A nanobody against a winged helix regulator

A histidine sits on one helix of our target, with a glutamate beside it and a leucine and a proline about a turn earlier. The protein is a winged helix-turn-helix transcriptional regulator from Sediminibacterium, possibly just one domain of it, and the binder was a nanobody. Every structure and binding effect described here was inferred by computation, and none was observed.

The target sequence: MVTTNFNSRFIDNPLNCPVTRAMSIIGGKWKPIILNCIGDKQIRFGKLNQIIPSISNKVLSSELKEMENFGLIKRVEYTEMPPRVEYSLTTAGKTLLPILHELASWGNTNTAKKIIKEFA

The starting nanobody: QVQLQESGGGLVQPGGSLRLSCAASGLDFKYYDASWYRQAPGKERELVATTSGLGIVIQYADSVKGRFTISRDNAKNTVSLQMNSLKPEDTAVYYCNLRRLEYWGAEDYWGQGTQVTVSS

Modelled complex:
């Protein structure tokens, strides 16, 4: 593979751009929040909803379903009364955590705060 | 049990240099922003420098830019502060801080502090 091969094919189509592809998977308001909230834990839907009070049950459910379909999280159902369902990150999902923490660190800079304050 | 141990403080003449070090144990170091804060007598604690978990996002207080360099070694679970061209105004207790930003808040750990004194 030659380094020049990488430039024209990937850049000419936005979905060939690795950053654009990543954002197609984890972009939006809720998926980064949910990934961080799950972290290294195994956690119930109700607890996620408690931690993220601004998300509706319907939206949380649909976000979790999509993240499961992407292979970022796994859903485990325990046979007890009432049934208990818990979520955890897959190996693939866990690889995103350090990246999300870097994004959070940038979001916490004075530069990022000024931008939000000026344009919110 | 999380532990932070600072070292490297001391007495130095103006224009001199010191290197502070902070060793961490009991946590997964790469998930934490690592920072140095300082507090002079009668003053509020202020941020000196911070580096994100992977070292990509780095910030310095204006008063130390160009003179101080923060670095981390995730293999050794250490964060260091190289302080050059020291001034009497840099005299303070320097504290190591590890912070992990979560949706629901921040997880903070503080060291005990190490004294830096810059005087003739």
């Amino acid at each position: 593979m030659v380094t020049t091969n990488f430039n024209s094919r990937f850049i000419d189509n936005p979905l060939n751009c690795p950053v654009t592809r990543a954002m197609s998977i984890i972009g939006g308001k809720w998926k980064p929040i949910i990934l961080n909230c799950i972290g290294d834990k195994q956690i119930r839907f109700g607890k996620l909803n408690q931690i993220i009070p601004s998300i509706s049950n319907k939206v949380l459910s649909s976000e979790l379903k999509e993240m499961e379909n992407f292979g970022l999280i796994k859903r485990v159902e325990y046979t007890e009364m009432p049934p208990r369902v818990e979520y955890s990150l897959t190996t693939a999902g866990k690889t995103l955590l350090p990246i999300l923490h870097e994004l959070a660190s940038w979001g916490n800079t004075n530069t990022a705060k000024k931008i939000i304050k000026e344009f919110a | 049990q999380v532990q932070l141990q600072e070292s490297g403080g001391g007495l130095v003449q103006p224009g001199g240099s010191l290197r502070l070090s902070c060793a961490a144990s009991g946590l997964d170091f790469k998930y934490y922003d690592a920072s140095w804060y300082r507090q002079a007598p009668g003053k509020e604690r202020e941020l000196v420098a911070t580096t994100s978990g992977l070292g990509i996002v780095i910030q310095y207080a204006d008063s130390v830019k160009g003179r101080f360099t923060i670095s981390r070694d995730n293999a050794k679970n250490t964060v260091s502060l190289q302080m050059n061209s020291l001034k009497p105004e840099d005299t303070a207790v320097y504290y190591c801080n590890l912070r992990r930003l979560e949706y629901w808040g921040a997880e903070d750990y503080w060291g005990q502090g190490t004294q830096v004194t810059v005087s003739s």

Numbering runs sequentially along each chain, without any antibody scheme. All edits were to the binder, which began with no reliable pose.

The first candidate changed leucine 101 to phenylalanine and tryptophan 104 to methionine, both in CDR3, and was predicted to improve binding. A pose emerged, with the phenylalanine against the target's Ala104 and Asn108 and the methionine grazing its Ile51. The flat ring plausibly suited the surface around that small alanine, though either edit could have been responsible. Both were kept.

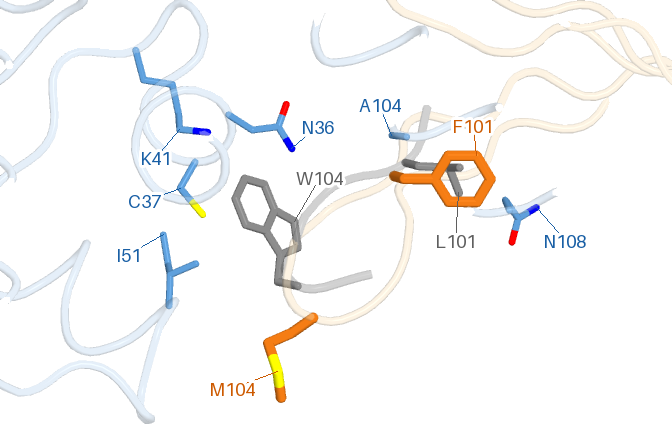
Leucine 101 to phenylalanine and tryptophan 104 to methionine near target Ile51, Ala104 and Asn108, with old side chains gray, new ones orange and target residues blue. Here and below, any dashes link polar atoms that lie close in one sampled model; the description keeps to bonds found in a majority of the models.

Next came leucine 54 to lysine and isoleucine 56 to arginine in CDR2, with tyrosine 103 to valine in CDR3. Predicted binding was greatly impaired, and no credible pose remained. Both CDR2 residues had rested on the target's Glu102, yet positive charges there brought no rescue. The tyrosine had covered target Ile33 and Ile52 and hydrogen-bonded to Ser54, a combination beyond valine's reach.

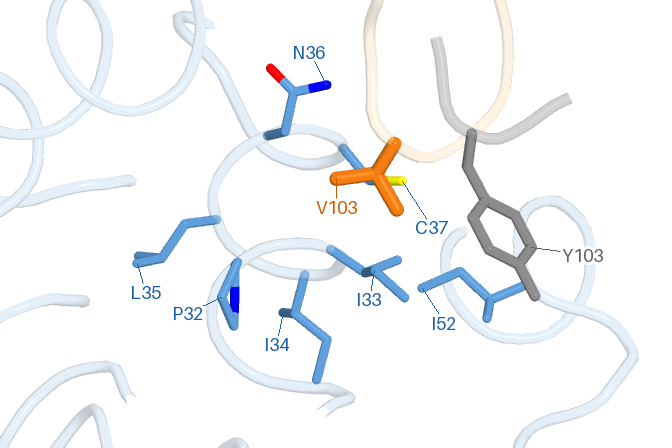
Tyrosine 103 to valine, overlaid on the earlier pose, near target Ile33, Cys37 and Ile52.

Tyrosine 31 to threonine, serine 52 to aspartate and leucine 54 to methionine were together predicted to impair binding severely. The pose was lost. In CDR1, the tyrosine had lain across the target's Leu97, Pro98 and His101. The serine had hydrogen-bonded to target Glu102, which an aspartate would probably repel.

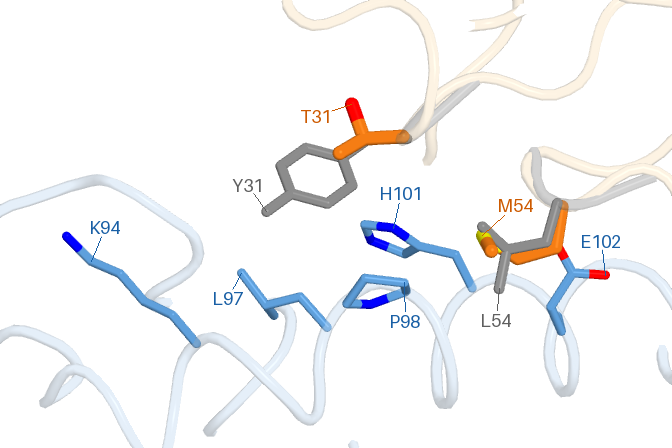
Tyrosine 31 to threonine and leucine 54 to methionine, overlaid on the earlier pose, near target Leu97, Pro98, His101 and Glu102.

Another candidate combined tyrosine 31 to glycine, glutamine 59 to histidine and arginine 100 to threonine. It too was predicted to impair binding greatly, and had no dependable pose. Glycine removed the ring altogether, while the glutamine had rested on target Thr109 and the arginine had only brushed target His101.

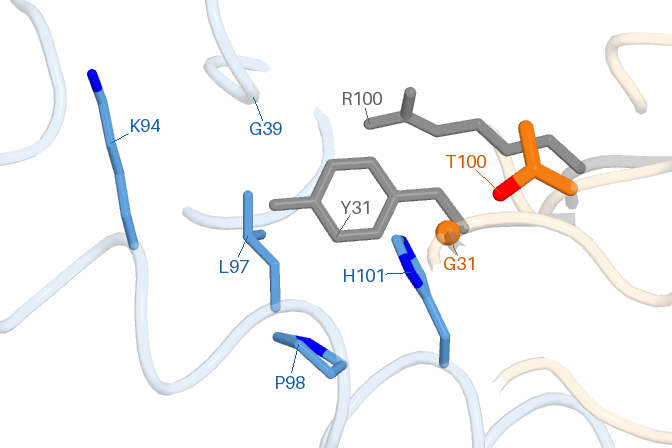
Tyrosine 31 to glycine and arginine 100 to threonine near target Leu97, Pro98 and His101.

With phenylalanine 29 to tryptophan, glycine 53 to tyrosine and arginine 99 to lysine, predicted binding improved. Positions 29 and 99 had no lasting target contact before or after, and position 53 kept its backbone hydrogen bond to target Glu102. The binder's Arg100 settled against target His101, so the benefit may have been indirect. This became the best design so far.

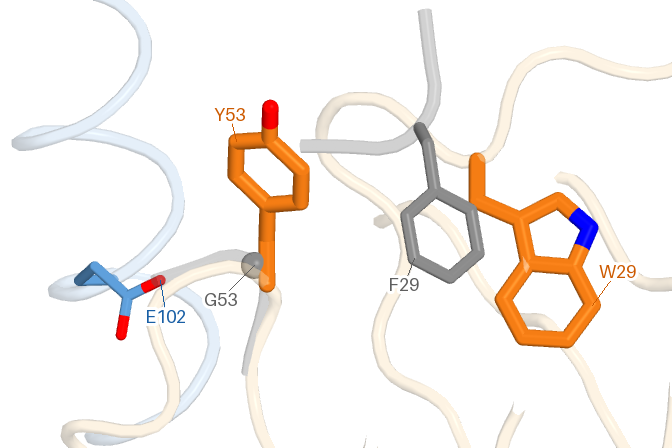
Glycine 53 to tyrosine and phenylalanine 29 to tryptophan, with target Glu102.

Changing leucine 54 to proline and isoleucine 56 to arginine was predicted to impair binding sharply. Both old residues had touched target Glu102 and made backbone hydrogen bonds to it, and now no trustworthy pose was found. Proline has no amide hydrogen to donate, and arginine may have crowded the loop.

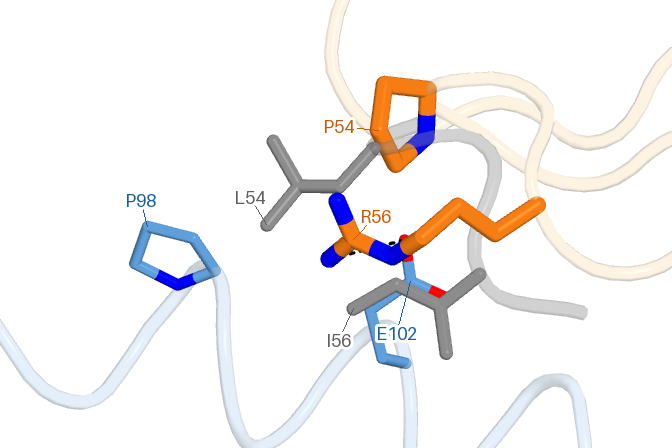
Leucine 54 to proline and isoleucine 56 to arginine near target Pro98 and Glu102.

Aspartate 28 to threonine, leucine 54 to alanine and alanine 106 to serine were predicted to improve binding, and were carried forward. Positions 28 and 106 stayed clear of the target. Alanine gave up target Pro98 but kept the packing and backbone bond at Glu102. The binder's Asp33 gained a hydrogen bond to target His101, and its Phe101 spread onto that histidine and Ser105 as Arg100 let go. Perhaps the smaller side chain let the loops settle differently.

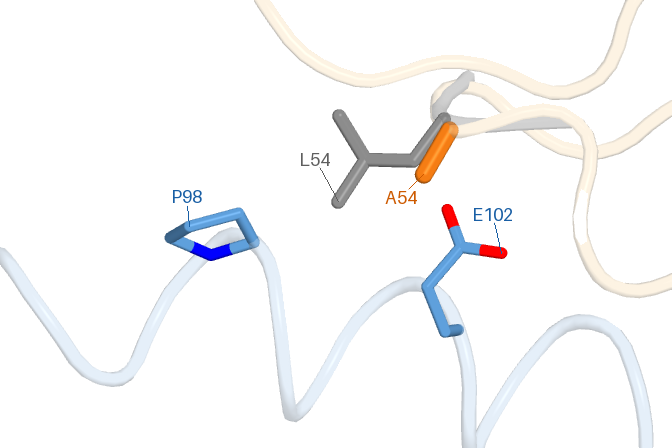
Leucine 54 to alanine beside target Pro98 and Glu102.

For tyrosine 53 to glutamate with phenylalanine 101 to leucine, the prediction was heavily impaired binding, without a convincing pose. The phenylalanine had spanned the target's His101, Ala104, Ser105 and Asn108, and leucine there recalled the unposed starting design. The glutamate also put a negative charge where the backbone had bonded to target Glu102.

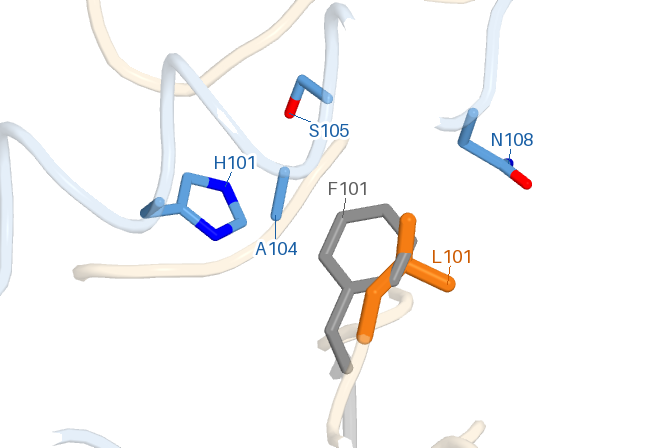
Phenylalanine 101 to leucine near target His101, Ala104, Ser105 and Asn108.

A candidate carrying tyrosine 32 to leucine, serine 52 to lysine and glycine 55 to methionine was predicted to impair binding greatly. No firm pose survived. The tyrosine and glycine had only skimmed target His101 and Glu102, respectively. The serine's short hydrogen bond to that glutamate may have been hard for a long lysine to replace.

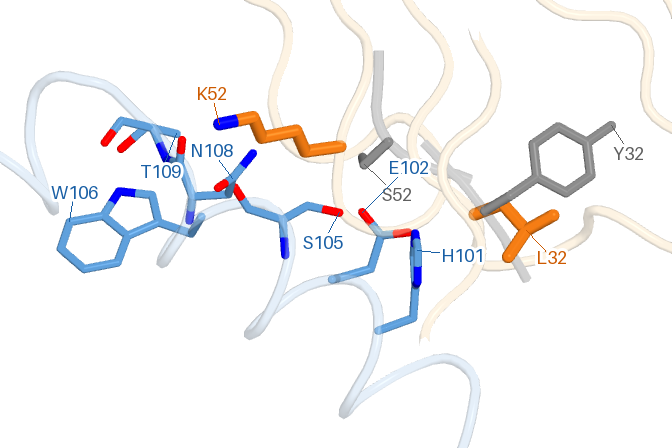
Serine 52 to lysine and tyrosine 32 to leucine, overlaid on the earlier pose, near target His101, Glu102 and Ser105.

Tyrosine 31 to asparagine, serine 52 to arginine and isoleucine 56 to tyrosine followed, and predicted binding was badly impaired. With the pose went the ring's contacts on target Leu97, Pro98 and His101, and those of the serine and isoleucine on Glu102. Both charges had now fared poorly at position 52, suggesting a need for a small hydroxyl, although other edits always came along.

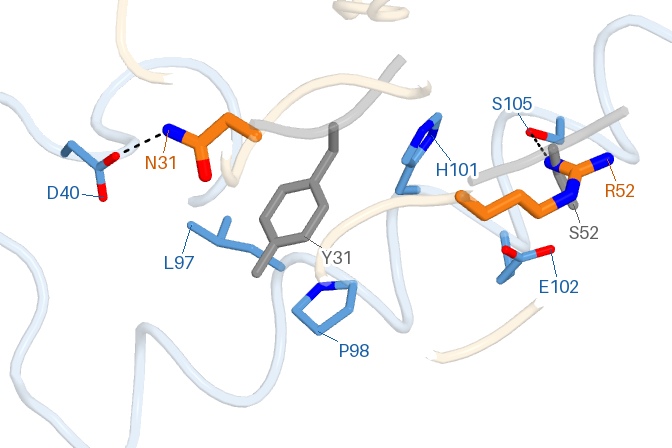
Tyrosine 31 to asparagine and serine 52 to arginine near target Leu97, Pro98, His101 and Glu102.

The combination of aspartate 33 to glutamine, alanine 54 to asparagine and tyrosine 103 to serine was predicted to impair binding severely, again leaving no reliable pose. The aspartate had hydrogen-bonded to target His101 and Ser105, and the alanine had sat against Glu102. Serine kept a hydroxyl at position 103, but lacked the ring that had covered the target's isoleucines.

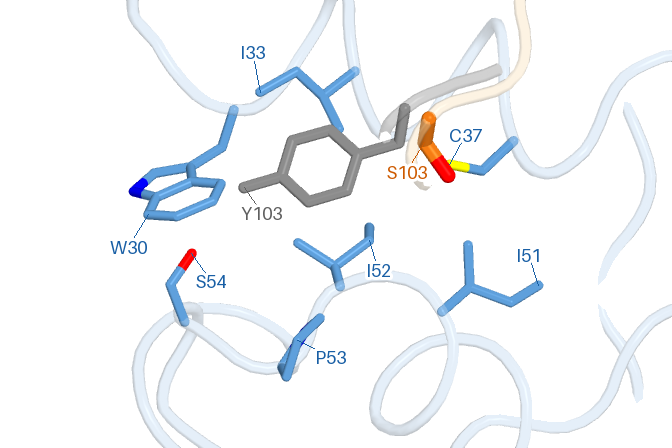
Tyrosine 103 to serine, overlaid on the earlier pose, near target Ile33, Ile52 and Ser54.

Tyrosine 31 to phenylalanine and tyrosine 103 to tryptophan were predicted to impair binding, though less drastically. Phenylalanine retained the same target partners. Tryptophan added target Cys37 and Ile51 to its packing and traded the Ser54 hydrogen bond for one to the Ile51 backbone. Rings apparently preserved the pose, but broader contact was no gain, and either missing hydroxyl might have mattered.

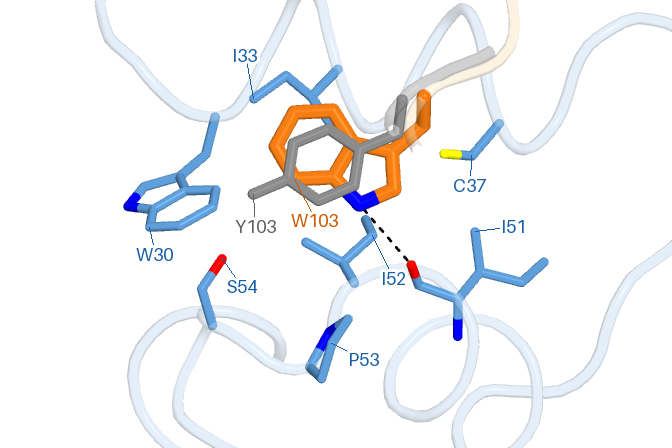
Tyrosine 103 to tryptophan among target Ile33, Cys37, Ile51, Ile52 and Ser54.

Pairing tyrosine 31 to valine with methionine 104 to tyrosine impaired predicted binding greatly. As with every non-aromatic residue tried at position 31, the pose disappeared. The methionine had leaned on target Pro53, where its flexibility may have fitted better than a rigid ring.

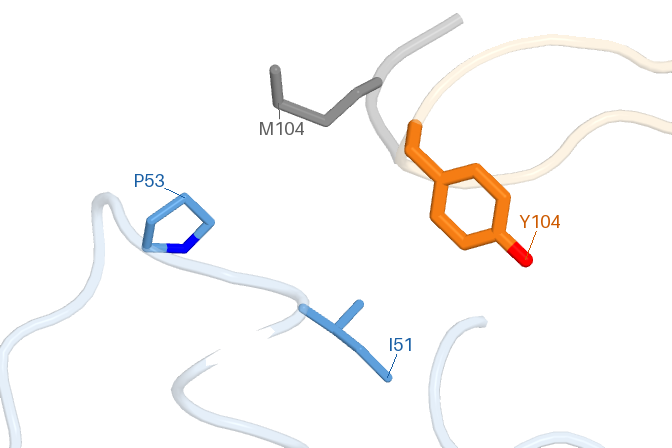
Methionine 104 to tyrosine near target Ile51 and Pro53.

Glycine 55 to tyrosine with isoleucine 56 to leucine was also predicted to impair binding by a wide margin. Here a pose persisted, with position 55 still grazing target Glu102 and position 56 still resting on it. However, the binder's Asp33 and Phe101 both lost hold of target His101, hinting that changes in CDR2 had shifted the wider fit.

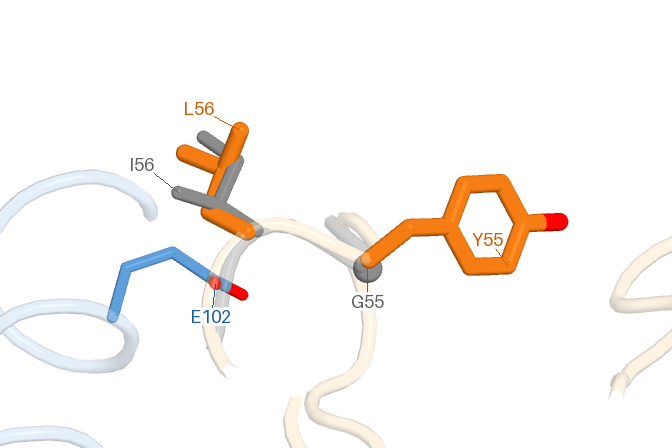
Isoleucine 56 to leucine and glycine 55 to tyrosine beside target Glu102.

Two CDR1 edits, tyrosine 32 to leucine and alanine 34 to arginine, were predicted to improve binding and were retained. Leucine brushed target His101 as tyrosine had, and position 34 still made no lasting contact. Yet the binder's Trp29 now lay against target Gly39, Asp40 and Leu97, while its Ile56 left Glu102. CDR1 may have been repositioned. Evidently the leucine was tolerable without its earlier companions at 52 and 55.

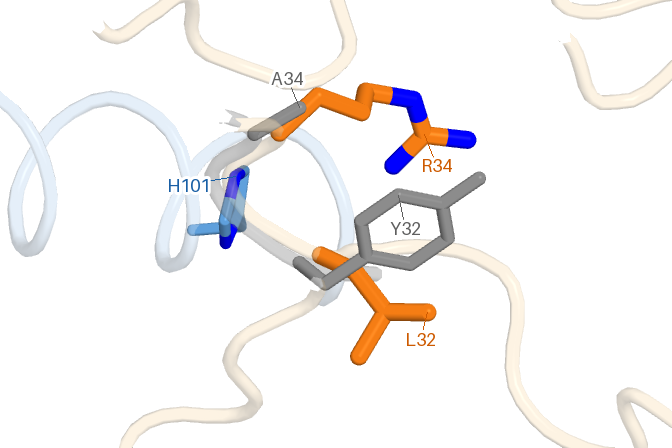
Tyrosine 32 to leucine and alanine 34 to arginine, with target His101.

Isoleucine 58 to threonine and glutamate 102 to arginine were predicted to impair binding greatly. Position 58 made no lasting contact either way, nor had the binder's glutamate. The arginine, however, came close to the target's Lys41, and the binder's Trp29 lost its new contacts. Repulsion between the positive charges was a plausible cause.

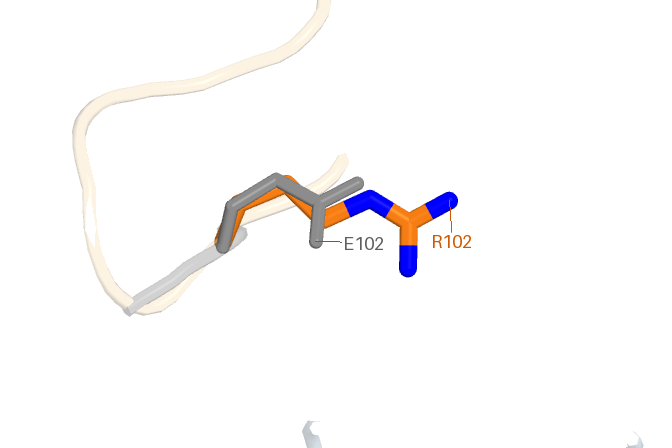
Glutamate 102 to arginine in the binder, with no target residue near enough to be drawn.

The best design overall was the one that had added Leu32 and Arg34. It was predicted to improve binding greatly over the start, with moderate confidence in the modelled interface.

Its sequence: QVQLQESGGGLVQPGGSLRLSCAASGLTWKYLDRSWYRQAPGKERELVATTSYAGIVIQYADSVKGRFTISRDNAKNTVSLQMNSLKPEDTAVYYCNLKRFEYMGSEDYWGQGTQVTVSS

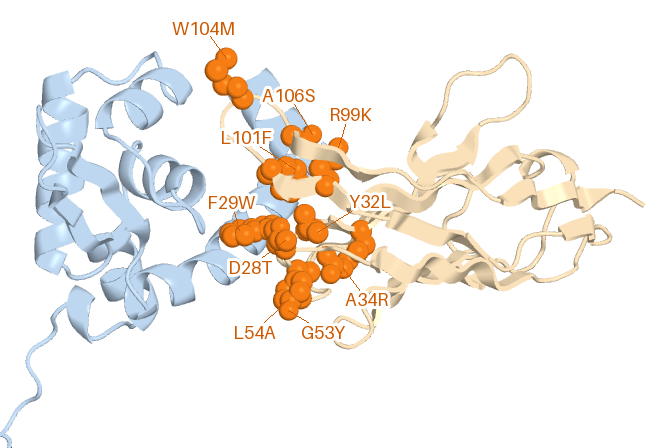
The final complex, with the target pale blue, the binder pale orange and side chains that differ from the start as orange spheres.

Since edits always came in groups, individual preferences remained inferences. The predictions favored aromatic binder residues around the target's His101 helix: Tyr31 over Leu97, Pro98 and His101, Phe101 along His101 to Asn108, and Trp29 reaching Gly39, Asp40 and Leu97. Between these rings, the binder's Asp33 supplied hydrogen bonds to target His101 and Ser105.

At target Glu102, they favored small binder residues, with Ser52 offering a hydroxyl, Ala54 a backbone bond, and glycine retained at 55. Further along, the binder's Val57 met target Ser105 and Trp106, and its Gln59 met Thr109 and Asn110. On the neighboring patch, binder Tyr103 covered target Ile33 and Ile52 while bonding to Ser54, and flexible Met104 rested on target Pro53.

The predictions disfavored removing the rings at binder positions 31, 101 and 103, crowding CDR2 with long or charged side chains around the target's glutamate, and placing a positive charge near the target's Lys41.